Mutations in an antibody Fv modeled against a Frigoribacterium OB domain-containing protein

Target sequence: MKNTITTITGTVTTVPTLTTARLVEFVVVDDRGAEFAVRAWSDVVTDAVRVGSTVTVSGTEGWVIPGRSWRREPSRTIVQAYSVDAEALLLAA

Starting Fv, with VH and VL each numbered sequentially: VH: EVQLVESGGGLVQPGGSLRLSCAASGFTISNGWMDWVRQAPGKGLEWVADVLPKTGTTIYNQRFKGRFTLSVDRSKNTLYLQMNSLRAEDTAVYYCARVSRPVFQMAYWGQGTLVTVSS VL: DIQMTQSPSSLSASVGDRVTITCKASQDVYGGLAWYQQKPGKAPKLLIYSGYNLATGVPSRFSGSGSGTDFTLTISSLQPEDFATYYCQQSEGDPWTFGQGTKVEIK

Here is the predicted structure of the unmutated complex.
Amino acid sequence: MKNTITTITGTVTTVPTLTTARLVEFVVVDDRGAEFAVRAWSDVVTDAVRVGSTVTVSGTEGWVIPGRSWRREPSRTIVQAYSVDAEALLLAA
Amino acid sequence: EVQLVESGGGLVQPGGSLRLSCAASGFTISNGWMDWVRQAPGKGLEWVADVLPKTGTTIYNQRFKGRFTLSVDRSKNTLYLQMNSLRAEDTAVYYCARVSRPVFQMAYWGQGTLVTVSS
Amino acid sequence: DIQMTQSPSSLSASVGDRVTITCKASQDVYGGLAWYQQKPGKAPKLLIYSGYNLATGVPSRFSGSGSGTDFTLTISSLQPEDFATYYCQQSEGDPWTFGQGTKVEIK
């Protein structure tokens, strides 16, 4: 059983989408190419979290959504996030 | 210490109305989801509704067909449940609960207030 | 609505026994699964969140397991203070729903 907090950093690659009135889902890809399906309450996901954002996600990790190689779909680890922090715009130009 | 104290329960006739209060202390209610859950005598738990006070987002269990309305007074740190057109099957202990962000579940509960709907 | 079915509805066990309670969801609830303990006259108490994680202050004899639609609460060595009613609850879909409860009696 996991009681550990997992922290990941990566790029948001799908549009954060409300799947219920309170649950937001999006995919984060880390610097090694691992895909994480982030599931978070809407109150922790700010407007700064958008496709292309670099985010740090803290949550619990446990479930894997199997990939479908015949559709070129990679496996995804689910992260139930309690915190999603978008990096400040370091290169605002 | 987080505390939730429900009040406003009592005896009411069918068709009547009642307003329940949930006074919160030890945290600011606007910072997370607040819930009502009820339990009829000798029965299981039934989720009623919740609200995210910061945005006003409110989600109701459709079983209550708009008879129940949540509201929040942020200045009093208090959640309300307005219950109208009450029926005998609404007889229950009503609990107020707070969702904790690290757990995504109702981690803090009040001790409940009893509503009895009887002719 | 996502229906949550607990099994068994009640059980009797001795101190020291391993107790297993199951919960089945009518559709995938992923990590939106919790377990609560309720003693007579008291509010429910959160035991397990996200299917497996112990809430603060919960003894390590409690554990959660399962995946998708089938979840289990286990008490590895039942203690006298564990006699209570246990509920599973899903928070994946609205409305949130509870199982019907499992009453654990110690004999």

All structures here were modeled, and every effect on binding is a prediction drawn from them, not a measurement.

Step 1. Alanine was put in place of VH Arg101 (CDR-H3) and glutamate in place of VL Trp96 (CDR-L3). The starting design could not be placed reliably on the target, so neither old residue had known contacts. Predicted target engagement was reduced. The variant had no reliable placement either, leaving nothing to explain the drop, and the starting design remained the template.

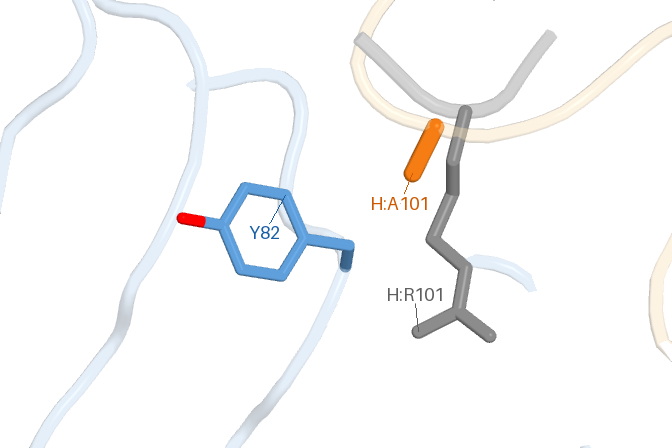
Alanine in place of VH Arg101 near target Tyr82, with the old binder overlaid on the new pose (old side chain gray, new one orange, target residues blue). Dashes in these pictures mark polar contacts in a single prediction; the text goes by what most predictions agree on, which may be fewer bonds.

Step 2. Aspartate went in place of VH Ser100 (CDR-H3), phenylalanine in place of VL Tyr52 and histidine in place of VL Ala55 (both CDR-L2), again with no contacts known beforehand. The variant's predicted affinity increased greatly, and it became the template. A defined pose emerged, in which VL Phe52 lay against target Met1 and Trp63, VH Asp100 grazed target Trp41, and VL His55 made no lasting contact. Aromatic packing may have helped, but the gain could not be assigned to any one mutation.

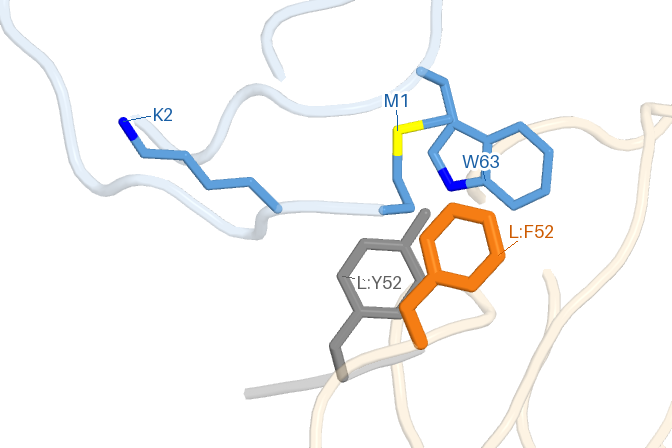
Phenylalanine in place of VL Tyr52, with target Met1, Lys2 and Trp63.

Step 3. Tyrosine was put in place of VH Phe104 (CDR-H3), tryptophan in place of VL Tyr30 and aspartate in place of VL Gly31 (both CDR-L1). Phe104 had nestled among target strand residues Leu23, Trp41, Gln80 and Ala81. Tyr30 had rested on target Ile65 and Ile78, and Gly31 had brushed Trp63 and Gln80. Introducing these mutations sharply decreased predicted affinity, and the template was kept. No dependable pose remained. Added bulk or polarity on these largely hydrophobic surfaces was a plausible cause.

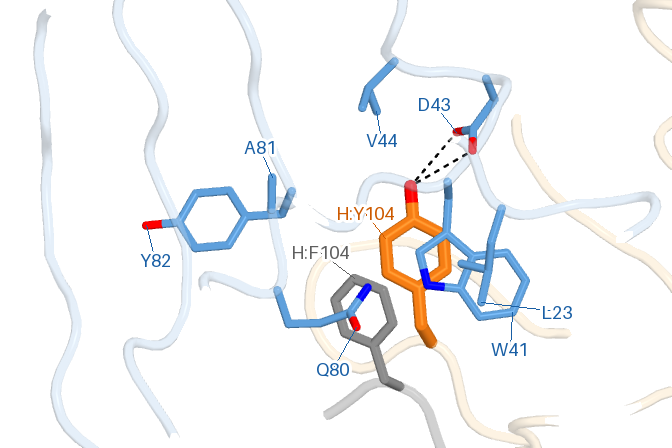
Tyrosine in place of VH Phe104, with target Leu23, Trp41, Gln80 and Ala81 among the residues drawn.

Step 4. Leucine went in place of VH Phe104, in that same patch, and histidine in place of VL Asp94 (CDR-L3), which had touched target Thr20 and formed a salt bridge with Arg22. Modeled engagement was much reduced, so neither was retained. The Fv's position became uncertain. Leucine lacks the flat ring and histidine the negative charge, and either loss could have mattered.

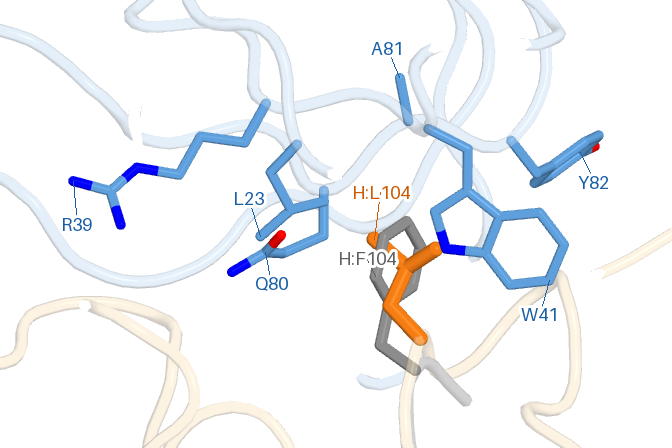
Leucine in place of VH Phe104, with nearby target residues including Leu23, Trp41 and Tyr82.

Step 5. VL received phenylalanine in place of Tyr30, lysine in place of Ser50 (CDR-L2) and serine in place of Asp94. Tyr30 had covered target Ile65 and Ile78, Ser50 had hydrogen-bonded to Gln80 and through its backbone to Trp63, and Asp94 had paired with Arg22. The variant's predicted affinity decreased steeply, and it was set aside. Phe30 kept the isoleucine contacts and added target Arg39, while Lys50 bonded to Thr60 and leaned on Gln80. However, Ser50's hydrogen bonds and Asp94's salt bridge were gone, as was a hydrogen bond from VL Asn53 to target Asn3. These polar losses probably outweighed the new contacts.

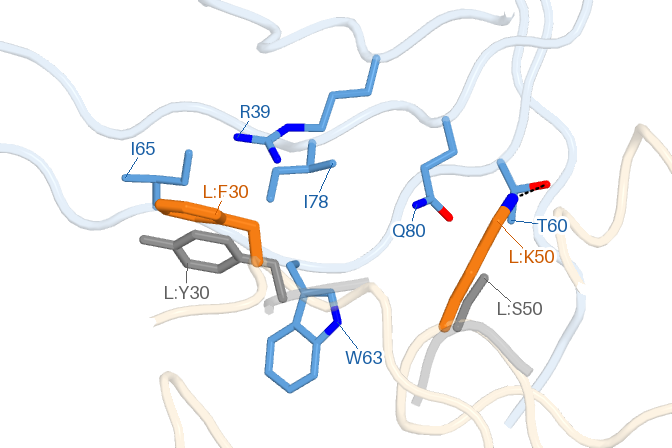
Lysine in place of VL Ser50 and phenylalanine in place of VL Tyr30, with target Arg39, Thr60, Trp63, Ile65, Ile78 and Gln80.

Step 6. Lysine was put in place of VH Arg101 and leucine in place of VL Trp96. Arg101 had lain along target Trp41, bonded to it through the backbone and formed a salt bridge with helical Asp43. Trp96 had rested against target Arg22. Introducing the pair greatly decreased computed affinity, and the template stood. The model no longer settled on a pose. Lysine keeps the charge but not arginine's flat guanidinium group, which suits a tryptophan neighbor, although Leu96 may also have contributed.

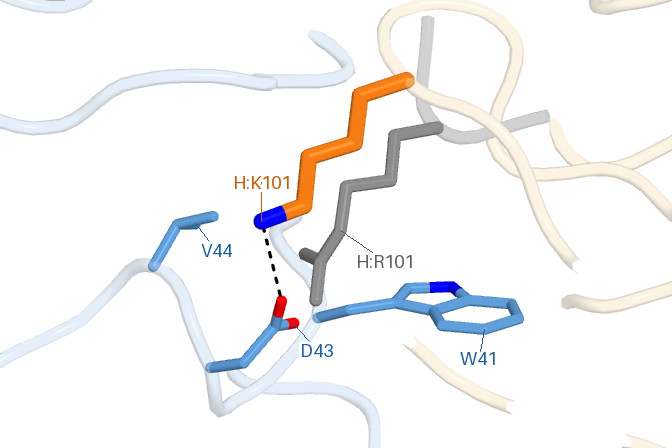
Lysine in place of VH Arg101, with target Trp41, Asp43 and Val44.

Step 7. Arginine went in place of VH Asp50 (CDR-H2), glycine in place of VH Arg101 and aspartate in place of VL Trp96. Asp50 had formed a salt bridge with target Arg22, which Trp96 also touched, and Arg101 had held Trp41 and Asp43. Predicted engagement fell far below the template's, and the variant was dropped. It could not be placed with confidence. Reversing the charge facing Arg22 while removing the partner of Asp43 probably weakened both anchors.

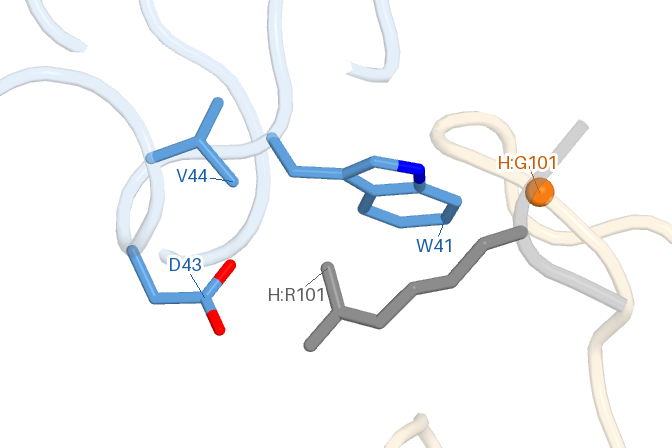
Glycine in place of VH Arg101, with the variant overlaid on the earlier design's pose and target Trp41, Asp43 and Val44 drawn.

Step 8. The sole mutation was arginine in place of VL Asp94, the neighbor of target Thr20 and salt-bridge partner of Arg22. The variant's predicted affinity decreased sharply, and Asp94 stayed. This change alone was enough to leave the pose unresolved, most likely because attraction to Arg22 became repulsion. It also made the loss of Asp94 a suspect in steps 4 and 5.

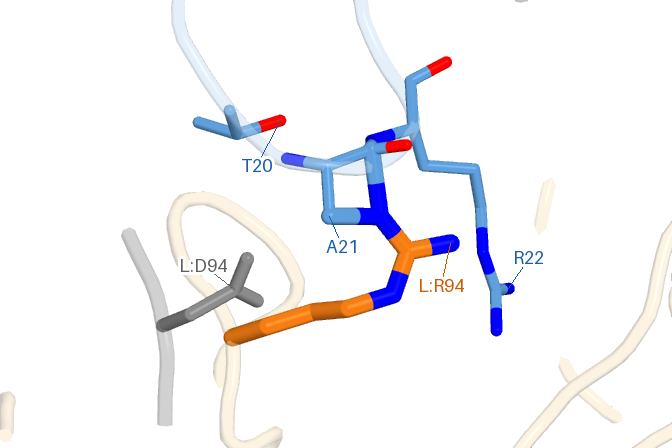
Arginine in place of VL Asp94, with target Thr20, Ala21 and Arg22.

Step 9. VL received alanine in place of Gly31, isoleucine in place of Phe52 and phenylalanine in place of Asp94. Gly31 had skimmed target Trp63 and Gln80, Phe52 had lain on Met1 and Trp63, and Asp94 had paired with Arg22. Introducing them lowered modeled affinity by a wide margin, and none was kept. No reliable pose was found. Losing the acid or the ring beside Trp63 could have been responsible, as could crowding at position 31.

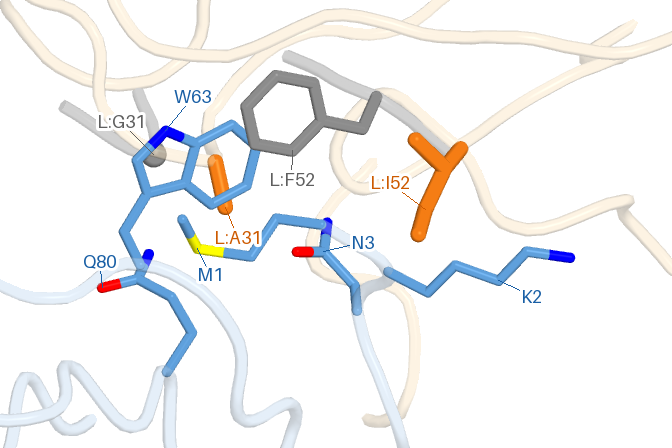
Isoleucine in place of VL Phe52 and alanine in place of VL Gly31, with target Met1, Lys2, Asn3, Trp63 and Gln80.

Step 10. In CDR-L2, alanine went in place of VL Gly51, which had grazed target Trp63, and leucine in place of VL Phe52, which had covered Met1 and Trp63. Predicted engagement was greatly reduced, and the template was unchanged. Ala51 still only grazed Trp63, and Leu52 lay against target Lys2 and Asn3 instead of its old partners. VL Trp96 gained contact with target Trp41, but VH Arg101 lost its packing and backbone bond there, and VH Phe104 left target Leu23. The local change seemed to have shifted the whole Fv.

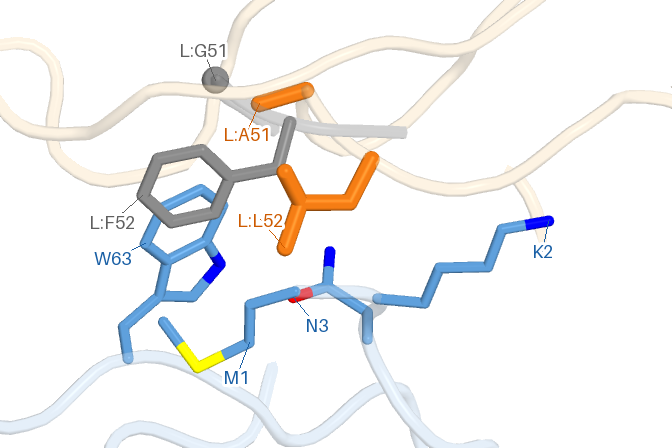
Leucine in place of VL Phe52 and alanine in place of VL Gly51, with target Met1, Lys2, Asn3 and Trp63.

Step 11. Asparagine was put in place of VH Arg101, glutamate in place of VL Gly31 and valine in place of VL Phe52. Arg101 had engaged target Trp41 and Asp43, Gly31 had brushed Trp63 and Gln80, and Phe52 had rested on Met1 and Trp63. The variant's computed affinity decreased greatly, and it was discarded. Its placement was uncertain. Asparagine cannot form a salt bridge, valine offers less surface than a ring, and glutamate may have crowded Trp63, but these effects were not separated.

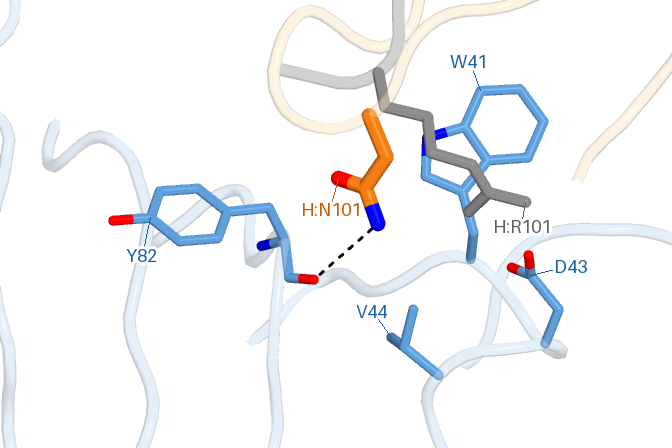
Asparagine in place of VH Arg101, with target Trp41, Asp43, Val44 and Tyr82.

Step 12. VL received tyrosine in place of Phe52, serine in place of Gly93 (CDR-L3) and leucine in place of Trp96. These had respectively touched target Met1 and Trp63, skimmed Thr20, and rested on Arg22. Introducing the three sharply decreased predicted affinity, and the template stood. There was no dependable pose to show why. Leu96 was shared with step 6 but was never tested alone.

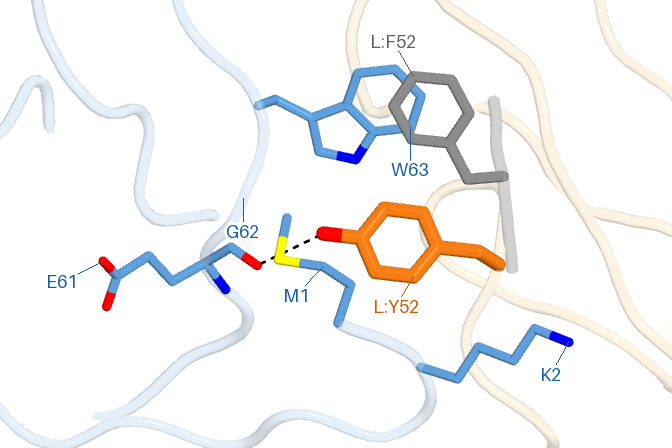
Tyrosine in place of VL Phe52, with target Met1, Lys2, Glu61, Gly62 and Trp63.

Step 13. Isoleucine went in place of VH Pro102 (CDR-H3), which had lain against target Tyr82. Predicted engagement improved, and this variant became the template. Ile102 kept the Tyr82 contact. VL Phe52 gained target Gly62, while VL Asn53 lost its bond to Asn3 and VL Asp94 its contact with Thr20. The contacts gave no clear explanation, though isoleucine may have fitted the tyrosine ring better or freed the loop backbone.

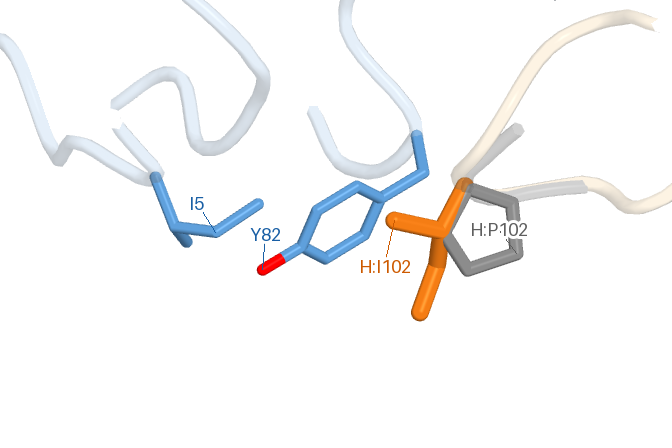
Isoleucine in place of VH Pro102, with target Ile5 and Tyr82.

Step 14. Histidine was put in place of VH Gly32 (CDR-H1), which had no lasting target contact, and aspartate in place of VL Glu92 (CDR-L3), which had paired with target Arg39 while sitting near the like-charged Glu25. The variant's predicted affinity was roughly maintained, and the template was kept. His32 made no steady contact, and the shorter Asp92 held the salt bridge without approaching Glu25. VH Lys54 paired with target Asp43 and VL Val29 reached Trp63, but VL Tyr30 left Ile78. Either acid apparently served Arg39.

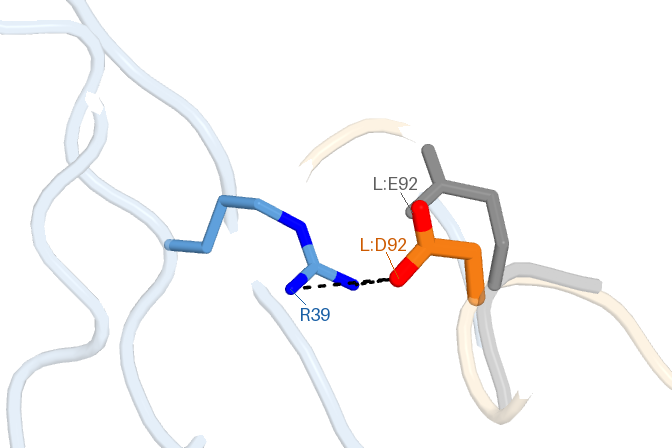
Aspartate in place of VL Glu92, with target Arg39.

Step 15. Tyrosine went in place of VL Phe52, which had touched target Met1, Gly62 and Trp63, and arginine in place of VL Trp96, which had rested on Arg22. Introducing them left predicted affinity about unchanged, and they were not carried forward. Tyr52 gave up Met1 but stayed on Gly62 and Trp63 and hydrogen-bonded to the backbone of target Glu61 and Gly62. Arg96 lay against Arg22 despite their like charges, perhaps offset by nearby Fv aspartates, and VL Asp94 regained Thr20. Tyrosine thus seemed acceptable here, which pointed to the CDR-L3 mutations in step 12, although the template had changed since then.

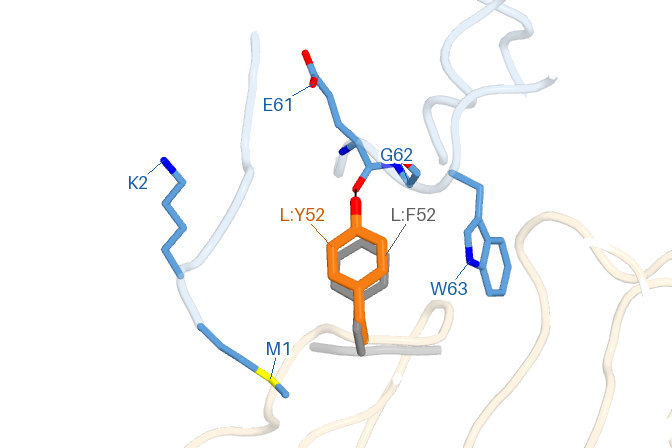
Tyrosine in place of VL Phe52, with target Met1, Lys2, Glu61, Gly62 and Trp63.

Step 16. In CDR-H2, phenylalanine was put in place of VH Leu52 and leucine in place of VH Gly56, neither of which had steadily touched the target. Modeled engagement improved, and the variant became the template. VH Phe52 reached target Asp43, while Leu56 made no lasting contact. In VL, Val29 gained target Trp63, Leu54 gained Met1, and Tyr30 traded Ile78 for Arg39. The larger ring may have extended the interface, but its effect was not isolated from that of Leu56.

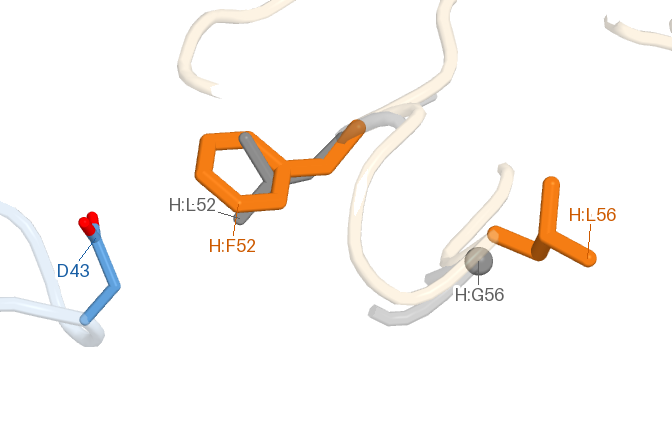
Phenylalanine in place of VH Leu52 and leucine in place of VH Gly56, with target Asp43.

The step 16 design was the best overall, with a confidently modeled interface and far better predicted binding than the start. It carried Phe52, Leu56, Asp100 and Ile102 in VH, and Phe52 and His55 in VL.

Final Fv: VH: EVQLVESGGGLVQPGGSLRLSCAASGFTISNGWMDWVRQAPGKGLEWVADVFPKTLTTIYNQRFKGRFTLSVDRSKNTLYLQMNSLRAEDTAVYYCARVDRIVFQMAYWGQGTLVTVSS VL: DIQMTQSPSSLSASVGDRVTITCKASQDVYGGLAWYQQKPGKAPKLLIYSGFNLHTGVPSRFSGSGSGTDFTLTISSLQPEDFATYYCQQSEGDPWTFGQGTKVEIK

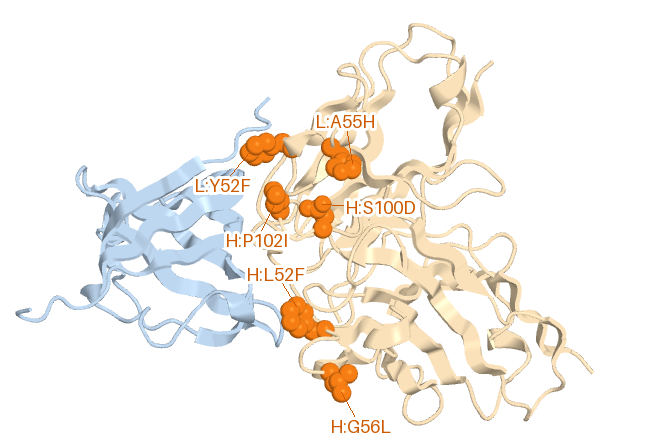
The final complex, with the target pale blue, the Fv pale orange and side chains that differ from the start as orange spheres.

The predictions favored acids facing the target's arginines: VL Asp94 and VH Asp50 at Arg22, and glutamate or aspartate at VL 92 for Arg39. Around target Trp41 they favored VH Arg101, which also paired with Asp43, and VH Phe104 in the neighboring hydrophobic patch, supported by VH Trp33 and Val99. Isoleucine at VH 102 suited target Tyr82 better than proline. At target Trp63, the better designs had an aromatic ring at VL 52 with glycines at VL 31 and 51, while VL Ser50 bonded to nearby Gln80 and VL Tyr30 covered Ile65. VL 96 accommodated tryptophan or arginine against target Arg22.

The clearest thing to avoid was a positive charge at VL 94. Predicted binding also fell in every variant that otherwise replaced VL Asp94, replaced VH Arg101 or Phe104, enlarged VL Gly31, put an aliphatic residue at VL 52, or put leucine or an acid at VL 96. Those changes always came with other mutations, so they were weaker evidence about any single position.